# Minibinder mutants against a biotin carboxyl carrier protein

The target was the biotin carboxyl carrier protein subunit of acetyl-CoA carboxylase from Bacillota.

Target sequence: MKTYKVTVNDKEYIVKLEEVDANTAVEQPETAAVSANQTSQHAAPVASGNGEVVEAPLQGAILKLFIQPGTEIKMGETVLIIEAMKLENEVVAPRDGVVQEVFVKEGQMVDAEDALYSLV

Starting binder sequence: SSYFAIQAEKERIIMEMVQFLALKAMQYHKAMKEEGIDDFKEAVRLAKKMFYNFVMKMQRKHGFDFAADLGLPKGPPTDSNLKNISVEELSDQ

Folding the sequences together gives this model.
């Protein structure tokens, strides 16, 4: 039994945890078939979208990648899974948007703060 | 549903998310120690980023604006904009 005080801004919480490795919170994300009906052939993008780069929160290996360029995503939707510290860590979309570019592949090792994808 | 029932459900879910933060801090700290690194503050720093991710997931799942309720930043989390989140061990090891 371990006790922690968690503070979130001006609120404090007391949390008691058992040291049990029963971390089974694996929600299987549904794979959506994405229509690739996009007309994109120029490599001279204007900085009009000022696309947000989403970076890796942890060092680890990309276990699963659910997005590709053109994928529409919603805030909180799981977009990839990183194995770090022997745990599967779901990375979710920080906001609604469309994936502009994906900088990683399944099986790739990433460091913290490496670019994963960009979002417009 | 009534105001009180909704607030009770939000608070129960918030407690679940807070428990997630403490759990991740504990798990990352244990994994780091297995690699010879005993740095609980670093474990907490990483756990806070995953806590932000979990809050966004729970917002999508439950439809409440937990980020507003918890005073979390809009946009990508950084070390500085999560500085007001902390985890402290209360029992000696």

All structures and effects described here came from computational prediction, and none was measured.

## N53L

Of the starting design and the N53L mutant, the better predicted binder was the mutant. On binder helix 2, Asn53 had rested against target Val92 and hydrogen-bonded to its backbone. Leucine gave up that bond but reached target Pro57 and Val91 as well as Val92. This nonpolar patch probably suited a hydrophobic side chain better than an amide. The mutant became the current lead.

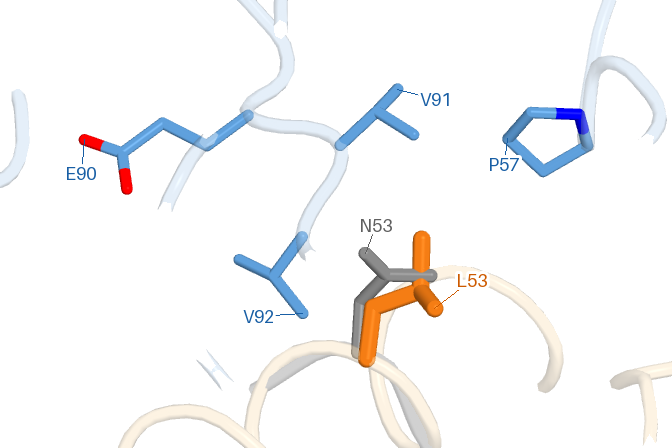
N53L, with the old side chain in gray, the new one in orange, and target Pro57, Glu90, Val91 and Val92 in blue. Dashes in these pictures mark polar contacts in a single prediction; the discussion ignores those that don't recur across predictions.

## S86T

With S86T applied, predicted binding stayed about the same. On the binder's strand, threonine kept serine's backbone pairing with target Thr7 and added a hydrogen bond to that residue, while binder Leu21 lost touch with target Val6. The changes may have offset each other, and Ser86 stayed.

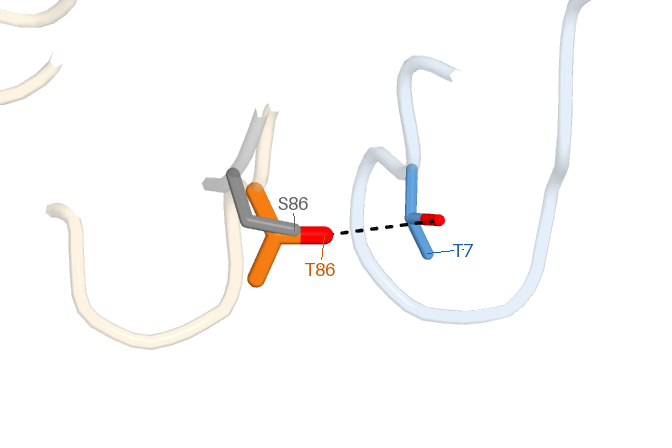
S86T beside target Thr7.

## L90F

Predicted affinity after L90F stood level with that of the current lead. Farther along the binder's strand, Leu90 had lain against target Thr3, Tyr4 and Lys5. Phenylalanine kept the backbone bond to Thr3 but traded Tyr4 for target Ile14, so the larger ring apparently just redistributed the packing. Leucine was retained.

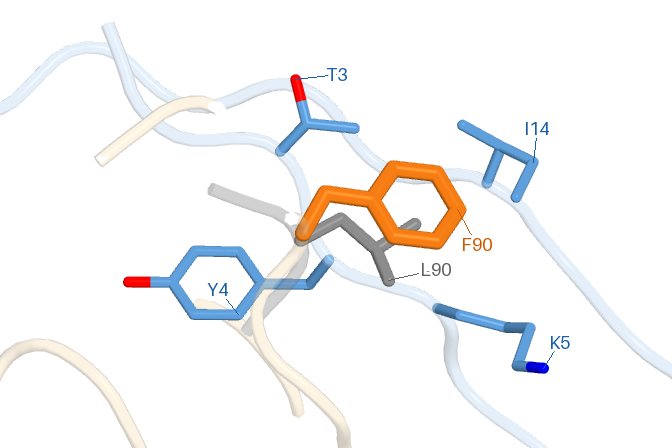
L90F with target Thr3, Tyr4, Lys5 and Ile14.

## K49R

Modelled binding by the K49R mutant surpassed that of the current lead. Lys49, on binder helix 2, had simply leaned on target Pro57. Arginine kept that contact, hydrogen-bonded to the proline's backbone and formed a salt bridge with target Glu113. Since the charge was unchanged, the gain likely came from the guanidinium group's reach and its ability to engage several partners. K49R was carried forward.

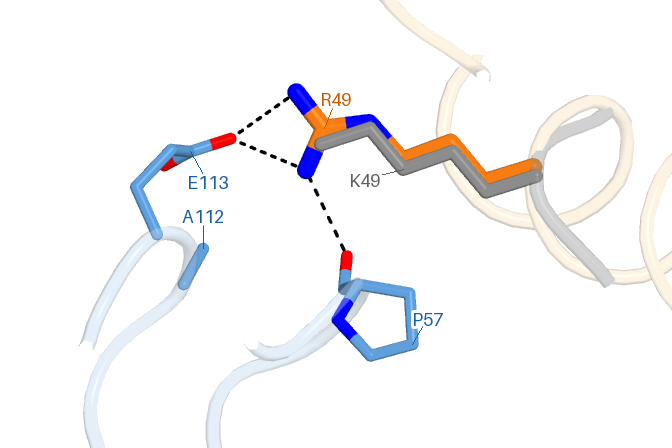
K49R with target Pro57, Ala112 and Glu113.

## M15Q

The binder bearing M15Q was predicted to perform like the current lead. Methionine and glutamine at this helix 1 position both only grazed target Tyr13, which may be why polarity mattered little. The mutation was not kept.

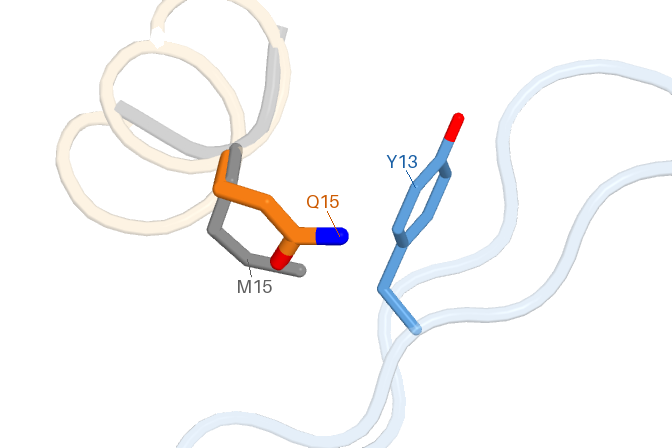
M15Q near target Tyr13.

## F54Y+V87R

Between the current lead and the F54Y+V87R mutant, the lead was by far the better predicted binder. Binder position 54, on helix 2, had no consistent target contact with either ring. On the strand, Arg87 still touched target Tyr4 and Val6, as valine had, but binder Ala22 and Leu23 lost their respective contacts with target Tyr4 and Leu17.

A long, charged side chain may have fitted poorly in this hydrophobic spot, or the new tyrosine hydroxyl may have disturbed the binder's own packing. Neither mutation was tried alone, and both were dropped.

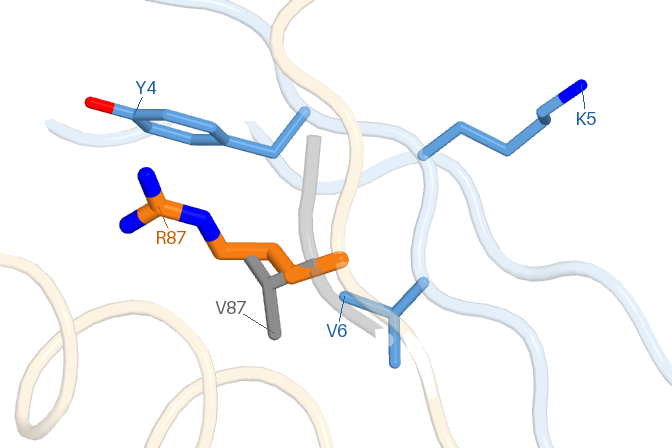
V87R with target Tyr4, Lys5 and Val6.

## E89L

With E89L in place, binding was expected to strengthen. Glu89 on the binder's strand had touched target Tyr4, whereas leucine touched both Tyr4 and Lys2. The end of the strand engaged too: binder Ser91 hydrogen-bonded with target Thr3, including backbone to backbone, and binder Asp92 settled against target Lys2. Leucine plausibly covered the tyrosine ring and lysine's aliphatic stem better than a carboxylate could, helping the strands pair farther. E89L joined the lead.

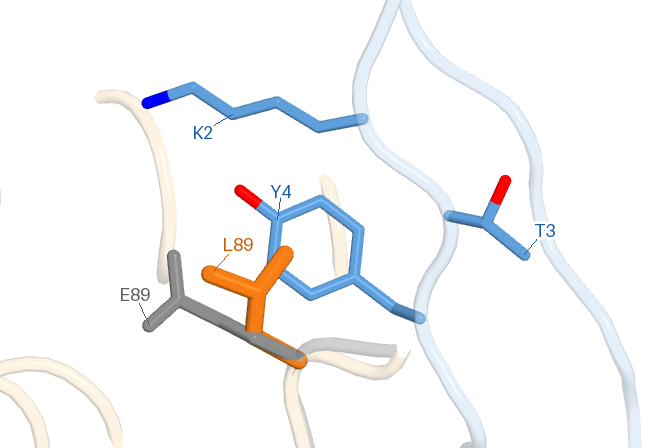
E89L with target Lys2, Thr3 and Tyr4.

## V18M+A67L

Computed affinity after V18M+A67L rose above that of the current lead. On binder helix 1, Val18 had contacted target Val6 and Tyr13, and the longer methionine also reached Val8. Binder position 67, on helix 3, made no lasting target contact before or after. Elsewhere, several contacts shifted, with binder Met15 gaining target Tyr13 and binder Leu21 losing target Val6.

Methionine may have filled the hydrophobic surface more fully, and leucine may have steadied the binder internally, but their contributions could not be separated. Both were carried forward.

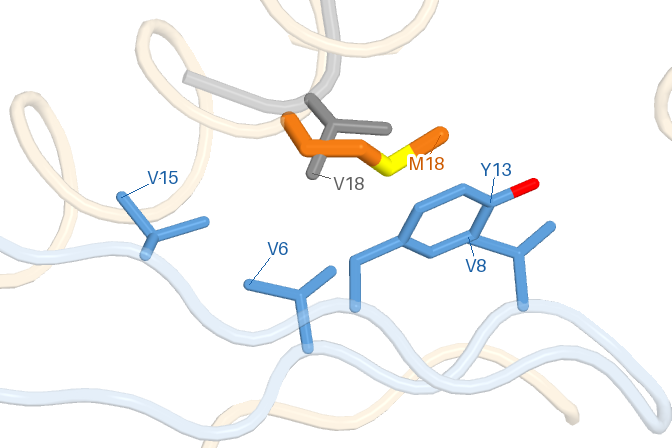
V18M with target Val6, Val8, Tyr13 and Val15.

## Y28K+N84S

Predicted binding by the Y28K+N84S mutant trailed far behind that of the current lead. Tyr28, on binder helix 1, had nestled against target Met85 and Leu87 and hydrogen-bonded to Asn89. Lysine only brushed that region. In a binder loop, Ser84 preserved the kinds of contact that asparagine had made with target Asn9. Losing the tyrosine was therefore the likelier cause, although no single mutant isolated it. Neither mutation was kept.

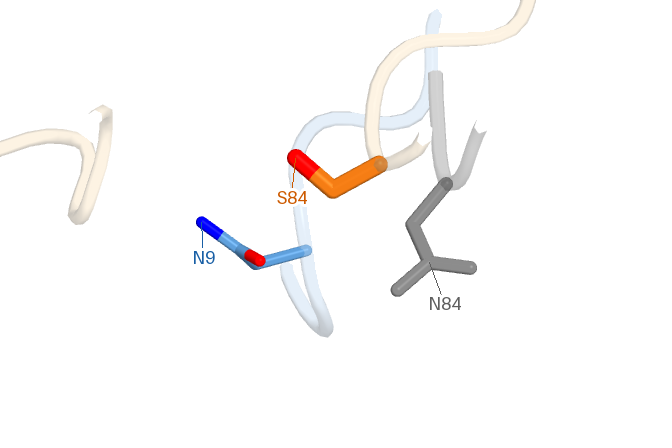
N84S beside target Asn9.

## K30H

The binder carrying K30H performed like the current lead in the predictions. Lys30 on binder helix 1 had only skimmed target Glu19 and Ala22, and histidine found no stable partner, so there was probably little to lose. Lysine stayed.

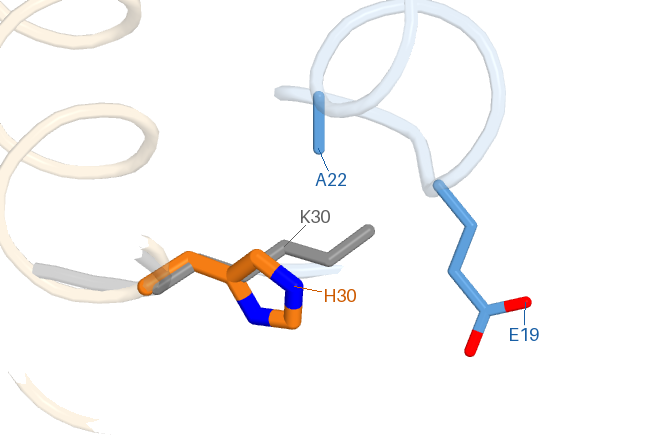
K30H near target Glu19 and Ala22.

## M26V

Neither the current lead nor the M26V mutant emerged as the better predicted binder. Met26 on binder helix 1 had touched target Lys2 and Tyr4, and the shorter valine kept only Tyr4. A nonpolar contact with that ring may have been enough here. The lead kept methionine.

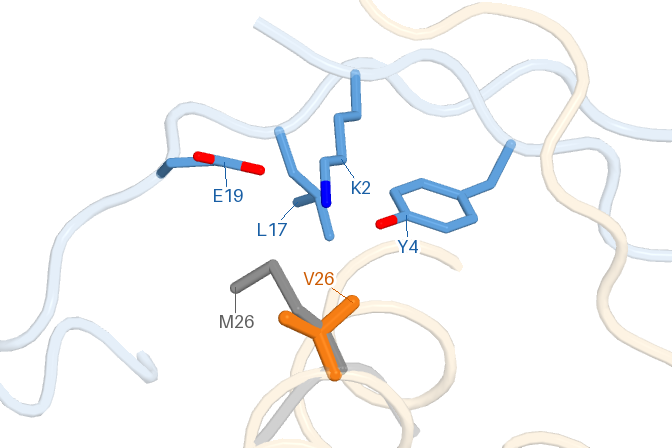
M26V with target Lys2, Tyr4, Leu17 and Glu19.

## K30R

When K30R was applied, modelled binding held steady. Arginine replaced lysine's glancing contacts from helix 1 with a hydrogen bond to Asn23 in a target loop, while binder Glu35 lost its salt bridge to target Lys86. A bond to a possibly mobile loop may have been worth little, and the mutation was left out.

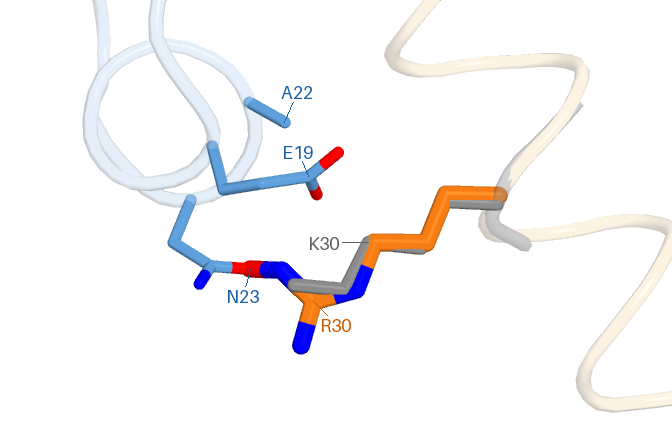
K30R with target Glu19, Ala22 and Asn23.

## S86T on the updated lead

Predicted affinity after S86T matched that of the current lead, which by now also carried K49R, E89L and V18M+A67L. This time threonine only reproduced serine's backbone pairing with target Thr7, suggesting that this strand position worked mainly through its backbone. Serine was again retained.

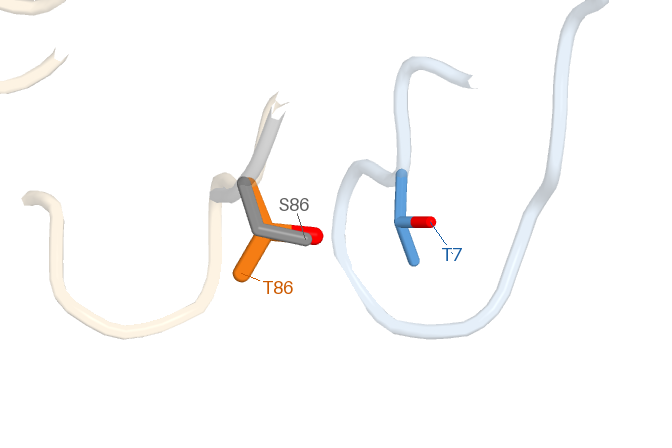
S86T next to target Thr7.

## Q19F+R60M

Computed binding by the Q19F+R60M mutant fell short of the current lead's. On binder helix 1, phenylalanine touched target Val15 just as Gln19 had. On helix 2, Arg60 had lain along target Met75, Gly76 and Glu77, and methionine lost the Met75 contact. Removing a positive charge near Glu77 may also have hurt, though a cost from the bulky phenylalanine could not be excluded. Both mutations were discarded.

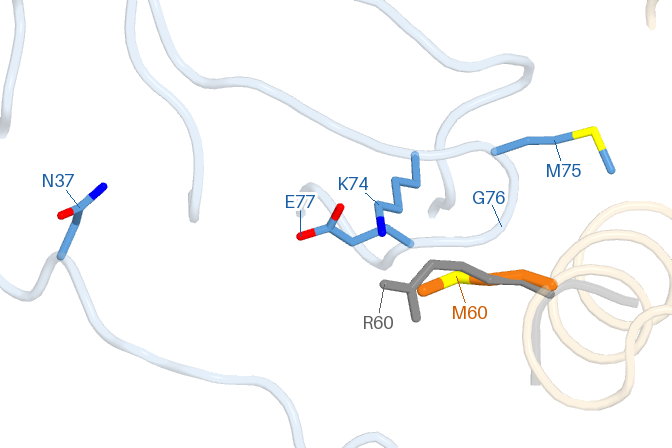
R60M with target Asn37, Lys74, Met75, Gly76 and Glu77.

## Q93D

The binder with Q93D was predicted to do about as well as the current lead. Its C-terminal residue paired with target Met1 through the backbone either way, which probably made the side chain unimportant. Gln93 stayed.

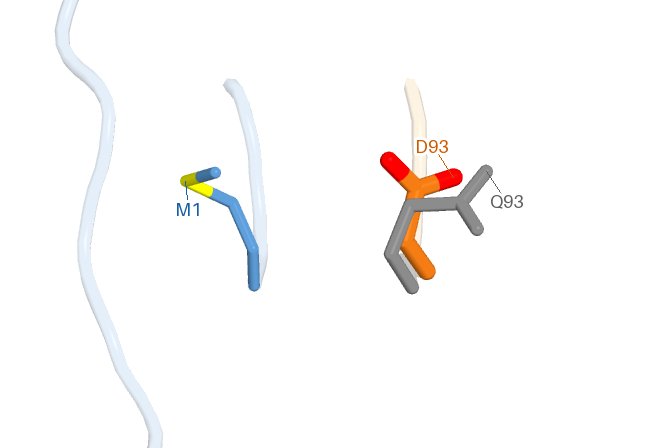
Q93D beside target Met1.

## E88Y

Of the current lead and the E88Y mutant, neither was predicted to bind better. Tyrosine kept the binder strand's backbone bond with target Lys5 but gave up glutamate's salt bridge to it. That ion pair apparently contributed little, as is common when water competes for the charges. The lead was unchanged.

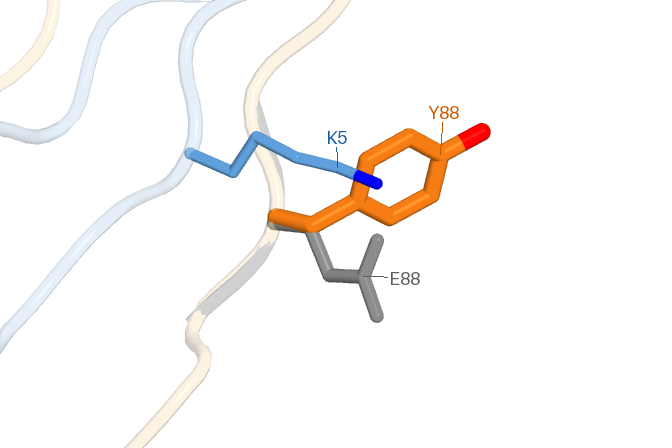
E88Y beside target Lys5.

## The resulting design: V18M+K49R+N53L+A67L+E89L

The best design overall combined V18M+K49R+N53L+A67L+E89L. It was predicted to bind far better than the starting design, with a confidently modelled interface.

Final binder sequence: SSYFAIQAEKERIIMEMMQFLALKAMQYHKAMKEEGIDDFKEAVRLAKRMFYLFVMKMQRKHGFDFLADLGLPKGPPTDSNLKNISVELLSDQ

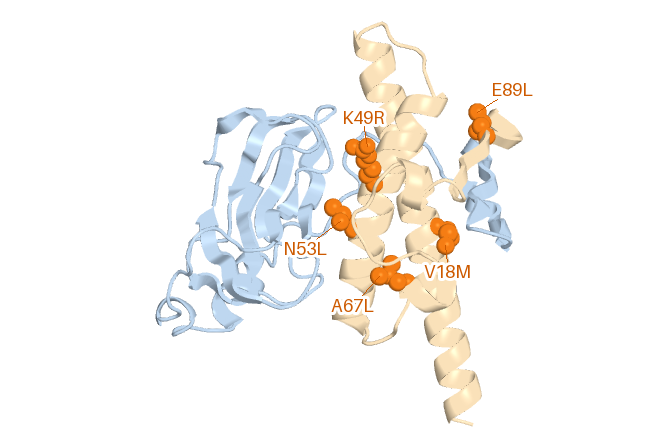
The whole final complex, with the target in pale blue, the binder in pale orange, and the side chains that differ from the start as orange spheres.

## What this target wanted from a binder

The predictions favored a binder strand paired through its backbone with the target's N-terminal strand, with hydrophobic Val87, Leu89 and Leu90 gathered around target Tyr4. Binder helix 1 covered the neighboring surface, where Met18, introduced together with Leu67, reached target Val6, Val8 and Tyr13.

Elsewhere, the favored binder placed aromatic Tyr28 against target Met85, Leu87 and Asn89, and nonpolar Leu53 on target Pro57, Val91 and Val92. Binder Arg49 linked the target's Pro57 backbone and Glu113, while binder Arg60 lay along the target loop from Met75 to Glu77.

The predictions argued most strongly against the double mutants that put a positive charge at binder position 28 or 87, both sites of hydrophobic packing, and also against Q19F+R60M. The substitutions tried at binder positions 15, 26, 30, 86, 88, 90 and 93 made little predicted difference, even when they added a hydrogen bond.